Mutations in a nanobody against a Malaciobacter cofactor biosynthesis protein

The target is the dinitrogenase iron-molybdenum cofactor biosynthesis protein from Malaciobacter, or possibly one domain of it.

Target sequence: MKIVFTAINKSEDSLIDSRFGRASVLVVYDEDTKTKEFISNDESEGMSQGAGLQTAQKVLKINPDMIIIANAIGYKTLDVIKQTDIKVYIGAIDMTIDEAYKAFKNNKLKLQN

Starting nanobody, numbered sequentially along the chain: QVQLVESVGGLVQPGDSLRLSCAASGPRVRLLVMAWFRQVPGKEREFVSHINDDGDAKYADSVEGRFTISRDSAKRTVYLQMNTLAPEDTAAYYCAAALTDDDDYSEPQAYNSWGQGTLVTVSS

Predicted complex (target, then binder):
């Protein structure tokens, strides 16, 4: 299973970013290989508008099984994601990447879509 | 869920100033955008101003230069300083909060929580 997290930095102990569109880093976790790839999202982070759609396009290219975030994805961006099988889990507030993953496995996160 | 409570509005004269506040309570979730809208009976809610978590503010053209939005993240509170009030500013003012960063925050659909509204009347 391939999971995308939003993160505030490229550290293994990073907190999940509250933002989706302007999240600082996208973290791609491959559950089968147990490897993480940290992808800078600097260009979306600096955008005055359209950041959500641009970040969503990056996520669509990754084609994960799910996205795990703290807050929520905006309604226009969520409409694009709803046309795919990608699940959006929310509620990883004040969690590290590993804590958010464990929270997902323990059914503590809420499905947005 | 997050609950928003506006301060008491008021009855003022043209040219007067009034300051509104709106405090959030409930779940510990980061409020990425806070905003003010207003509504005259029989019309749609109208965007007034929004401010994001970094302090970047936007205003409707009709209020820019007269109104100032600010926020206090520690108190989870947003403020609207309304100067040079005119009869056209008479409306119910609504506080709103969003949990997203990627919507059009001039649109009511972008907001997850709303206050119950507070009346501001500017006499003619």
């Amino acid at each position: 299973m391939k999971i995308v997290f939003t993160a505030i930095n490229k550290s293994e102990d990073s907190l999940i970013d509250s933002r989706f569109g302007r999240a600082s880093v996208l973290v791609v976790y491959d559950e089968d290989t147990k490897t993480k790839e940290f992808i800078s999202n600097d260009e979306s982070e600096g955008m005055s508008q359209g950041a959500g759609l641009q970040t969503a396009q990056k996520v669509l290219k990754i084609n994960p099984d799910m996205i795990i975030i703290a807050n929520a994805i905006g309604y226009k961006t969520l409409d694009v994601i709803k046309q795919t099988d990608i699940k959006v889990y929310i509620g990883a507030i004040d969690m590290t990447i590993d804590e958010a993953y464990k929270a997902f496995k323990n059914n503590k996160l809420k499905l947005q879509n | 869920q997050v609950q928003l409570v506006e301060s008491v509005g008021g009855l003022v004269q043209p040219g007067d100033s009034l300051r509104l506040s709106c405090a959030a309570s409930g779940p510990r979730v980061r409020l990425l955008v806070m905003a003010w809208f207003r509504q005259v009976p029989g019309k749609e809610r109208e965007f007034v101003s929004h401010i994001n978590d970094d302090g970047d503010a936007k205003y409707a053209d009709s209020v820019e230069g007269r109104f100032t939005i600010s926020r206090d993240s520690a108190k989870r509170t947003v403020y609207l300083q309304m100067n040079t009030l005119a009869p056209e500013d008479t409306a119910a003012y609504y506080c709103a909060a969003a949990l997203t960063d990627d919507d059009d925050y001039s649109e009511p659909q972008a907001y997850n929580s709303w206050g119950q509204g507070t009346l501001v009347t500017v006499s003619s």

All structures and binding outcomes here are computed predictions, not measurements.

Step 1. The binder's T100, in CDR3, rests against target residues A72, I73 and G74. Can T100→S be regarded as beneficial for engagement of the target? Prediction: No, it is inconsequential. Serine only grazes these residues, and the binder's D101 loses contact with target G21. Threonine's extra methyl group apparently adds little. The starting design remains the parent sequence, the best so far and the basis for the next mutation.

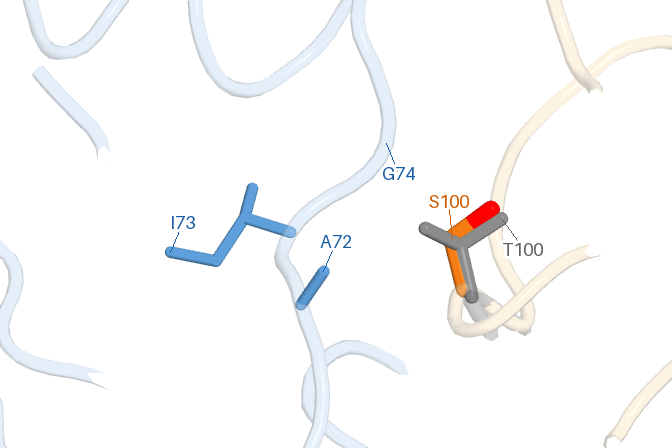
T100→S beside target A72, I73 and G74, with the old side chain gray, the new one orange and target residues blue. Each close-up shows one of several predicted models, with close polar atoms joined by dashes; the text goes by what most predictions agree on, which may be fewer bonds.

Step 2. The binder's D102, in CDR3, touches target G52 and hydrogen-bonds to T77 and the backbone of G74. How would you describe the impact of D102→Y on binding? Prediction: Strongly negative, most likely. The model finds no reliable binding arrangement. A bulky ring probably cannot replace a compact carboxylate that accepts hydrogen bonds close to the target's backbone. D102 stays.

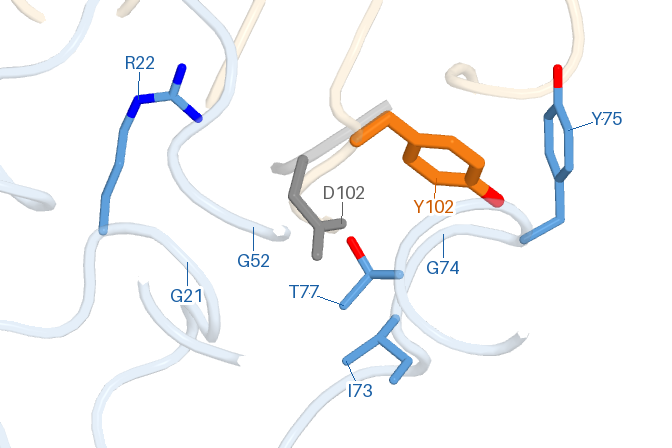
D102→Y with target G52, G74 and T77 among the residues shown.

Step 3. The binder's D101, in CDR3, lies against target R19 and G21, hydrogen-bonds to the backbone of G21 and R22, and forms a salt bridge with R22. What is the expected outcome of D101→Y relative to the parent sequence? Prediction: Binding is likely much impaired. The complex cannot be modelled with confidence. Tyrosine removes the negative charge that presumably anchors the binder to this arginine-rich loop, so D101 is kept.

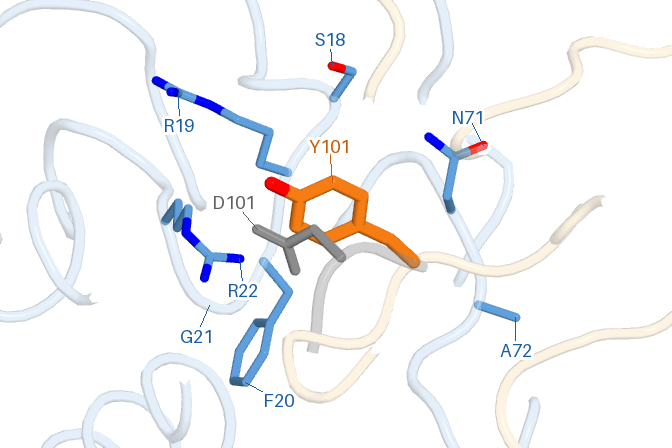
D101→Y at the target loop containing R19, G21 and R22.

Step 4. The binder's T100 still sits against target A72, I73 and G74. If the binder carried T100→N, would its binding get stronger? Prediction: No, it would weaken sharply. No dependable docking emerges. Asparagine's amide may fit this stretch less well than the small hydroxyl-bearing side chains of threonine and serine. The parent sequence is unchanged.

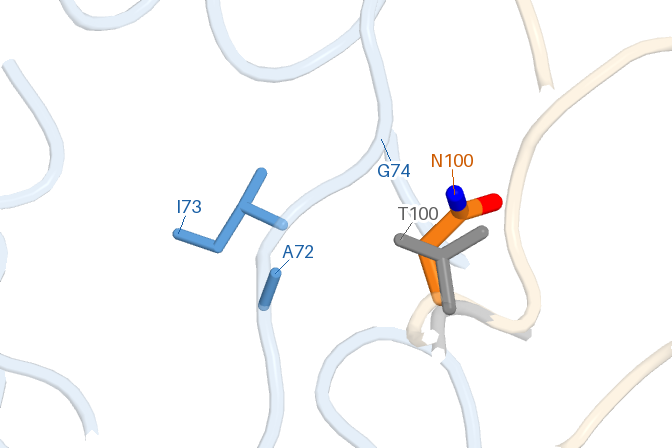
T100→N next to target A72, I73 and G74.

Step 5. The binder's V29, in CDR1, makes a hydrophobic contact with target I93. Does the V29→Y variant retain, exceed or fall short of the parent sequence's binding? Prediction: It exceeds it. Tyrosine keeps I93 and also reaches target N71 and G91. The binder's L99 gains a backbone-to-backbone hydrogen bond with target A72, although D101 loses contact with target G21. The ring probably helps by covering surface that valine cannot reach. This variant becomes the parent sequence.

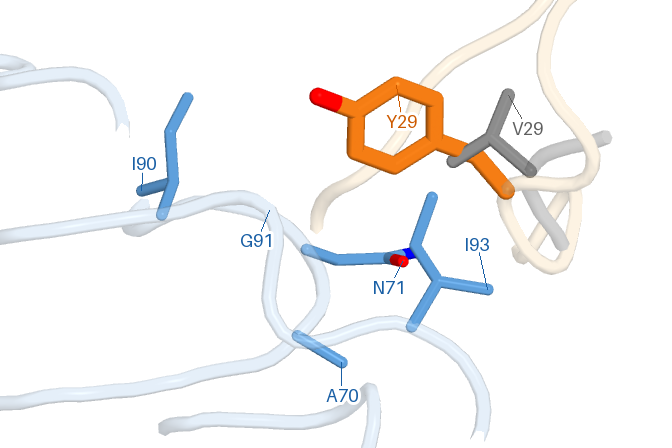
V29→Y with target N71, G91 and I93 among the surrounding residues.

Step 6. The binder's Q109, in CDR3, leans on target Y75. Does Q109→R reduce the binder's affinity? Prediction: No, it leaves it about as is. Arginine also lies against Y75, while the binder's L32 loses contact with target S18. Either long side chain seems able to cover the ring, and the added charge finds no partner in this model. The mutation is not kept.

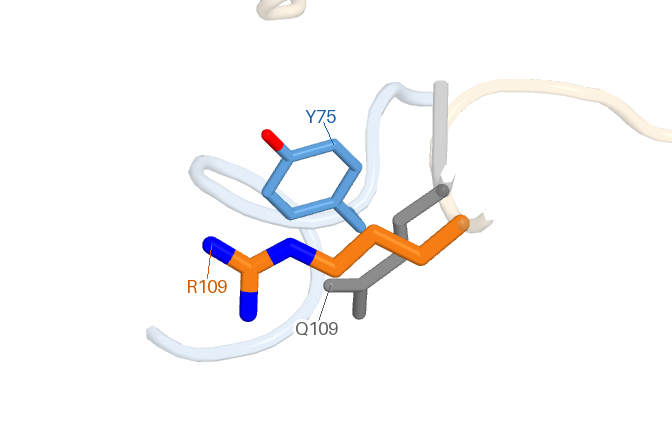
Q109→R beside target Y75.

Step 7. With Y29 now in the binder, its T100 still contacts target A72, I73 and G74. Is T100→S beneficial in this setting? Prediction: No, it again makes little difference. Serine brushes the same residues, and the binder's E107 gains a hydrogen bond to target Y75 without any clear overall benefit. The methyl group again looks dispensable. The parent sequence keeps T100.

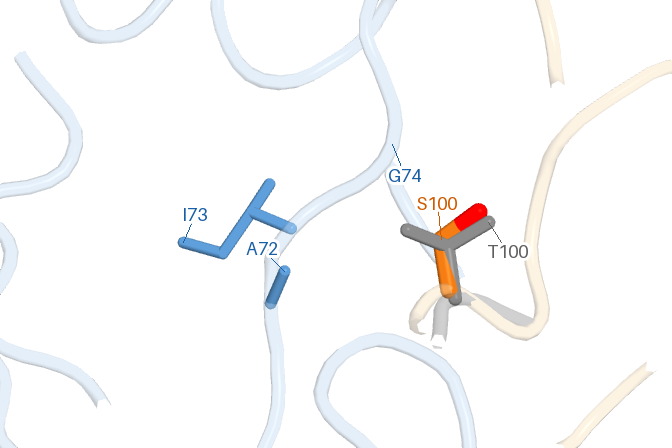
T100→S alongside target A72, I73 and G74.

Step 8. The binder's L99, in CDR3, rests against target N71 and uses its backbone to hydrogen-bond with N71 and A72. How would you describe the impact of L99→N? Prediction: Negative, most likely. Asparagine keeps the N71 interactions but loses the A72 bond. The binder's Y29 also loses target N71 and G91, and D101 no longer nestles against target R22. Leucine's nonpolar shape may help position the binding loops. L99 stays.

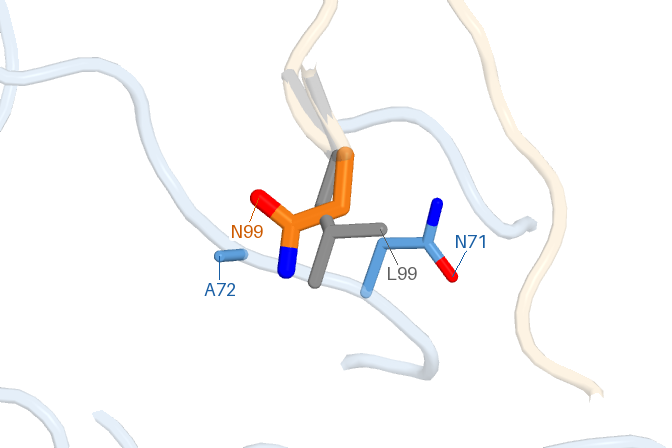
L99→N near target N71 and A72.

Step 9. The binder's Y29 covers target N71, G91 and I93, and its Q109 touches target Y75. Its R30, in CDR1, contacts target S18, bonds through its backbone to N71, and sits near the like charge of R19. What is the expected outcome of Y29→A, R30→K and Q109→K together? Prediction: Binding is likely impaired. A29 touches only I93, while the lysines largely preserve their predecessors' contacts. The binder's R28 gains a salt bridge with target D94, but L99 loses its bond to target A72. Removing the ring is a plausible cause, though no mutation is isolated. None is kept.

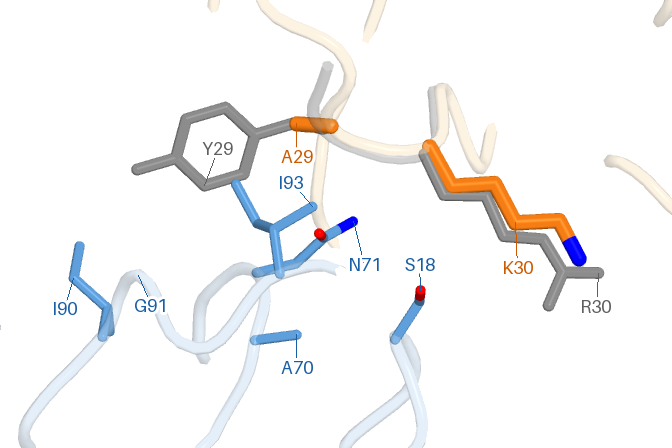
Y29→A and R30→K with target S18, N71, G91 and I93 among the residues shown.

Step 10. The binder's Y29 again starts against target N71, G91 and I93, its T100 against target A72 to G74, and its Q109 against target Y75. With Y29→N, T100→S and Q109→R together, would binding get stronger? Prediction: Yes, it would. N29 keeps I93 and hydrogen-bonds to target N71 and the backbone of A70. S100 makes only light contact, while R109 keeps Y75 and forms a salt bridge with target D79. The binder's A110 also meets target Y75, and L32 loses target S18. The new polar bonds plausibly explain the gain. T100→S and Q109→R were each neutral alone, which points toward N29, but the mutations may cooperate. All three enter the parent sequence.

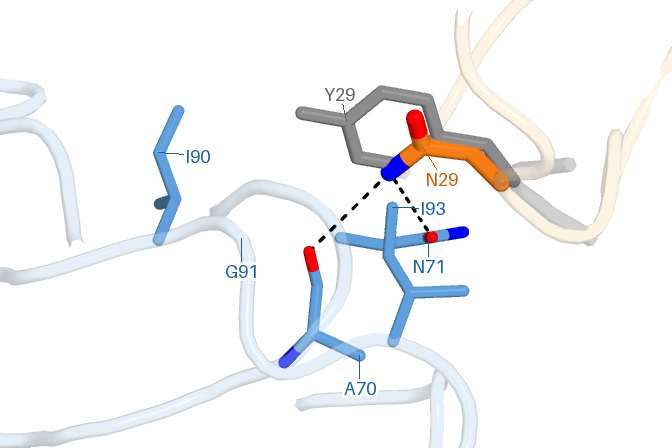
Y29→N with target A70, N71 and I93 among its neighbors.

Step 11. The binder's S100 only skims target A72, I73 and G74. Does the S100→Y variant retain, exceed or fall short of the parent sequence's binding? Prediction: It falls far short. The model cannot place the binder with confidence. Light contact need not mean spare room, and tyrosine may crowd the target's backbone. S100 stays.

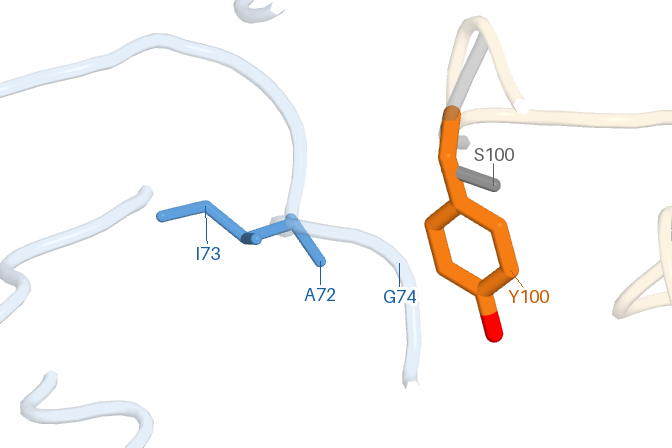
S100→Y by target A72, I73 and G74.

Step 12. The binder's L99 touches target N71 and hydrogen-bonds to it through its backbone. Does L99→H reduce affinity? Prediction: Yes, by a large margin. Histidine keeps both interactions, and the binder's S100 settles against target A72. However, N29 loses its bond to target A70, and D101 loses its contact with target R19 and the bond from its own backbone to R22. As with asparagine, a polar replacement seems to unsettle the surrounding contacts. L99 is kept.

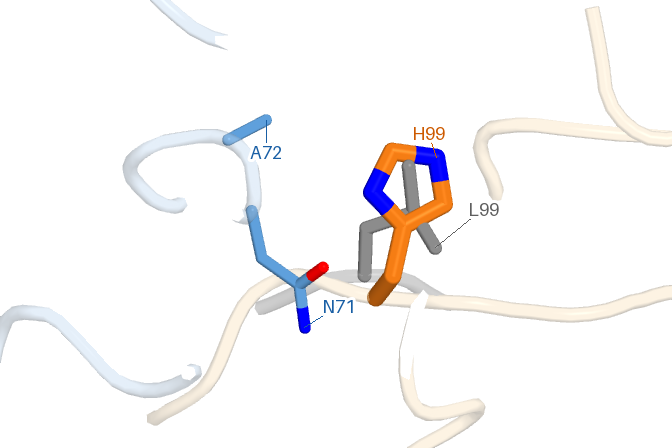
L99→H near target N71 and A72.

Step 13. The binder's L32, in CDR1, now touches only target R19. Can L32→F be regarded as beneficial? Prediction: Yes, it is beneficial. Phenylalanine contacts both S18 and R19 of the target, and the binder's E107 comes to rest on target Y75. In exchange, D101 sits less snugly against target R22, and D103 loses a bond to the backbone of target K76. The broad ring probably covers the S18 and R19 surface better than leucine. F32 joins the parent sequence.

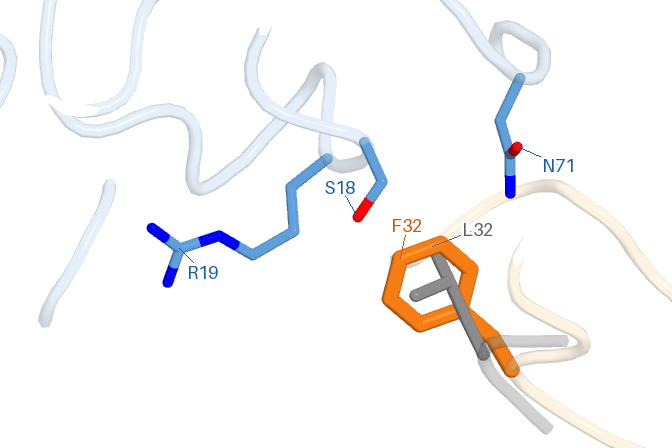
L32→F with target S18, R19 and N71.

Step 14. The binder's L99 contacts target N71, and its S100 skims target A72 to G74. Its D102 now lies against target G50, A51 and G52, hydrogen-bonding to their backbone. How would you describe the combined impact of L99→F, S100→Y and D102→Y? Prediction: Strongly negative, most likely. No trustworthy complex emerges. Each tyrosine was already very damaging alone in earlier models, so this says little about F99. The parent sequence stands.

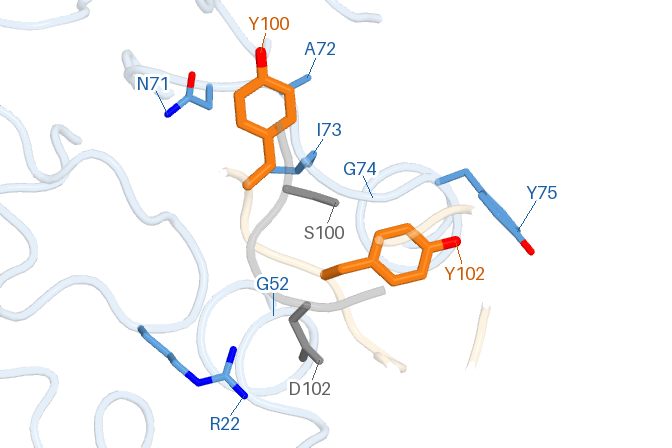
D102→Y and S100→Y with target G52, A72, I73 and G74 among the residues shown.

Step 15. The binder's F32 covers target S18 and R19, its N52 in CDR2 has no consistent target contact, and its R109 touches target Y75 and pairs with D79. What is the expected outcome of F32→L, N52→D and R109→E together? Prediction: Binding is likely much impaired. L32 loses S18, D52 finds no steady partner, and E109 keeps Y75 but loses the salt bridge. The binder's E107 leaves target Y75, though D101 regains close contact with target R22. Undoing step 13 and placing an acid near D79 could both contribute, but their shares are unknown. None is carried forward.

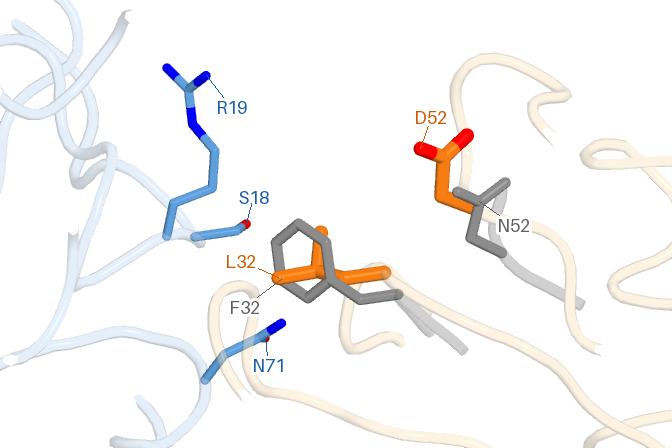
F32→L and N52→D, shown with target S18, R19 and N71.

Step 16. The binder's S100 remains in light contact with target A72, I73 and G74. With S100→H, would binding get stronger? Prediction: No, it would weaken instead. Histidine presses against I73 and G74, and the binder's R30 and L99 gain hydrogen bonds to target S18 and A72, respectively. But N29 loses its bond to target A70, and D102 lets go of target G50. The ring may displace neighboring anchors. The contacts do not explain why it fares less badly than the smaller asparagine did. S100 stays.

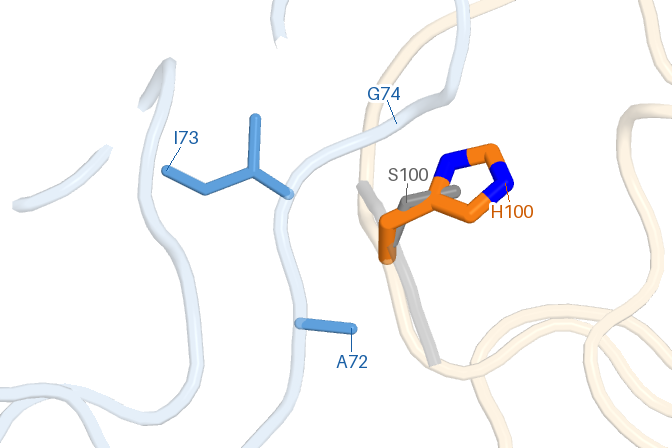
S100→H beside target A72, I73 and G74.

Step 17. The binder's R30 touches target S18 and bonds through its backbone to N71, its F32 covers target S18 and R19, and its S100 grazes target A72 to G74. Does a variant with R30→W, F32→M and S100→V retain, exceed or fall short of the parent sequence's binding? Prediction: It falls far short. The binder's placement becomes uncertain. Added bulk at 30, the lost ring at 32 or the lost hydroxyl at 100 could each matter. All three mutations are dropped.

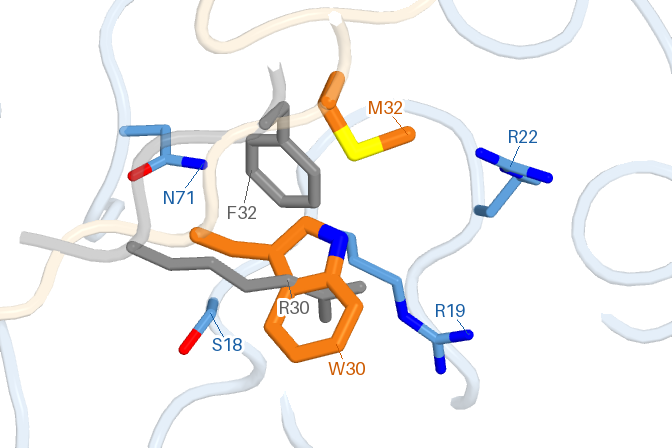
R30→W and F32→M with target S18, R19, R22 and N71.

Step 18. The binder's N29 touches target I93 and hydrogen-bonds to N71 and the backbone of A70. Does N29→L reduce affinity? Prediction: Yes, it reduces it. Leucine contacts N71 and I93 but cannot make those side-chain hydrogen bonds. Since the two residues are similar in size, the amide's bonding probably accounts for the difference. N29 stays.

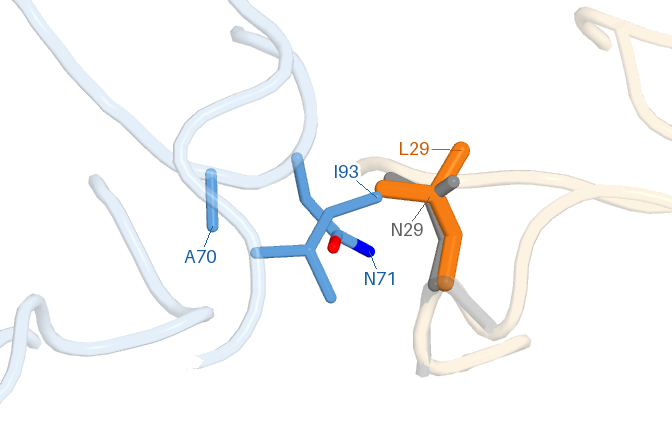
N29→L with target A70, N71 and I93.

The best design overall comes from step 13 and differs from the start by V29→N, L32→F, T100→S and Q109→R. Its interface is modelled with confidence, and it is predicted to bind far better than the starting nanobody.

Final sequence: QVQLVESVGGLVQPGDSLRLSCAASGPRNRLFVMAWFRQVPGKEREFVSHINDDGDAKYADSVEGRFTISRDSAKRTVYLQMNTLAPEDTAAYYCAAALSDDDDYSEPRAYNSWGQGTLVTVSS

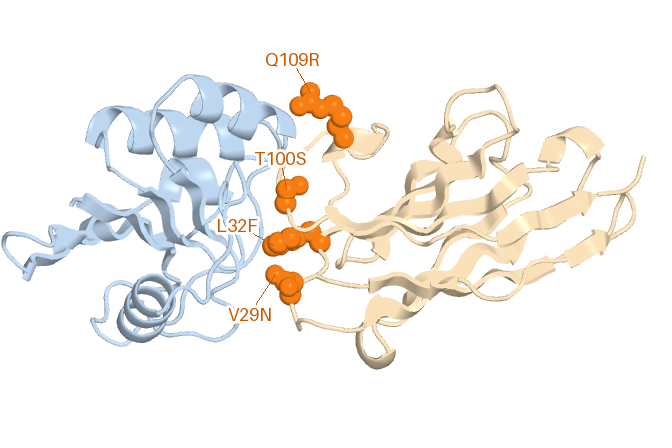
The final complex, with the target pale blue, the binder pale orange and side chains that differ from the start as orange spheres.

Against this target, the predictions favor a compact acidic stretch in the binder's CDR3. D101 pairs with target R22, D102 bonds to the target backbone at G50 to G52, and D103, never mutated here, bonds to the backbone of target Y75. Just before them, the models prefer leucine at 99 and serine or threonine at 100.

In CDR1, they favor asparagine at 29 for bonding to target A70 and N71, with tyrosine also better than valine, and phenylalanine at 32 over target S18 and R19. The binder's R30 contributes a backbone bond to target N71. Arginine at 109 can cover target Y75 and reach D79, though it shows no benefit alone.

The predictions argue against tyrosine at binder positions 100 to 102, asparagine or histidine at 99 or 100, and trading N29 for leucine. An acid at 109 also looks unfavorable, although it was tried only in combination.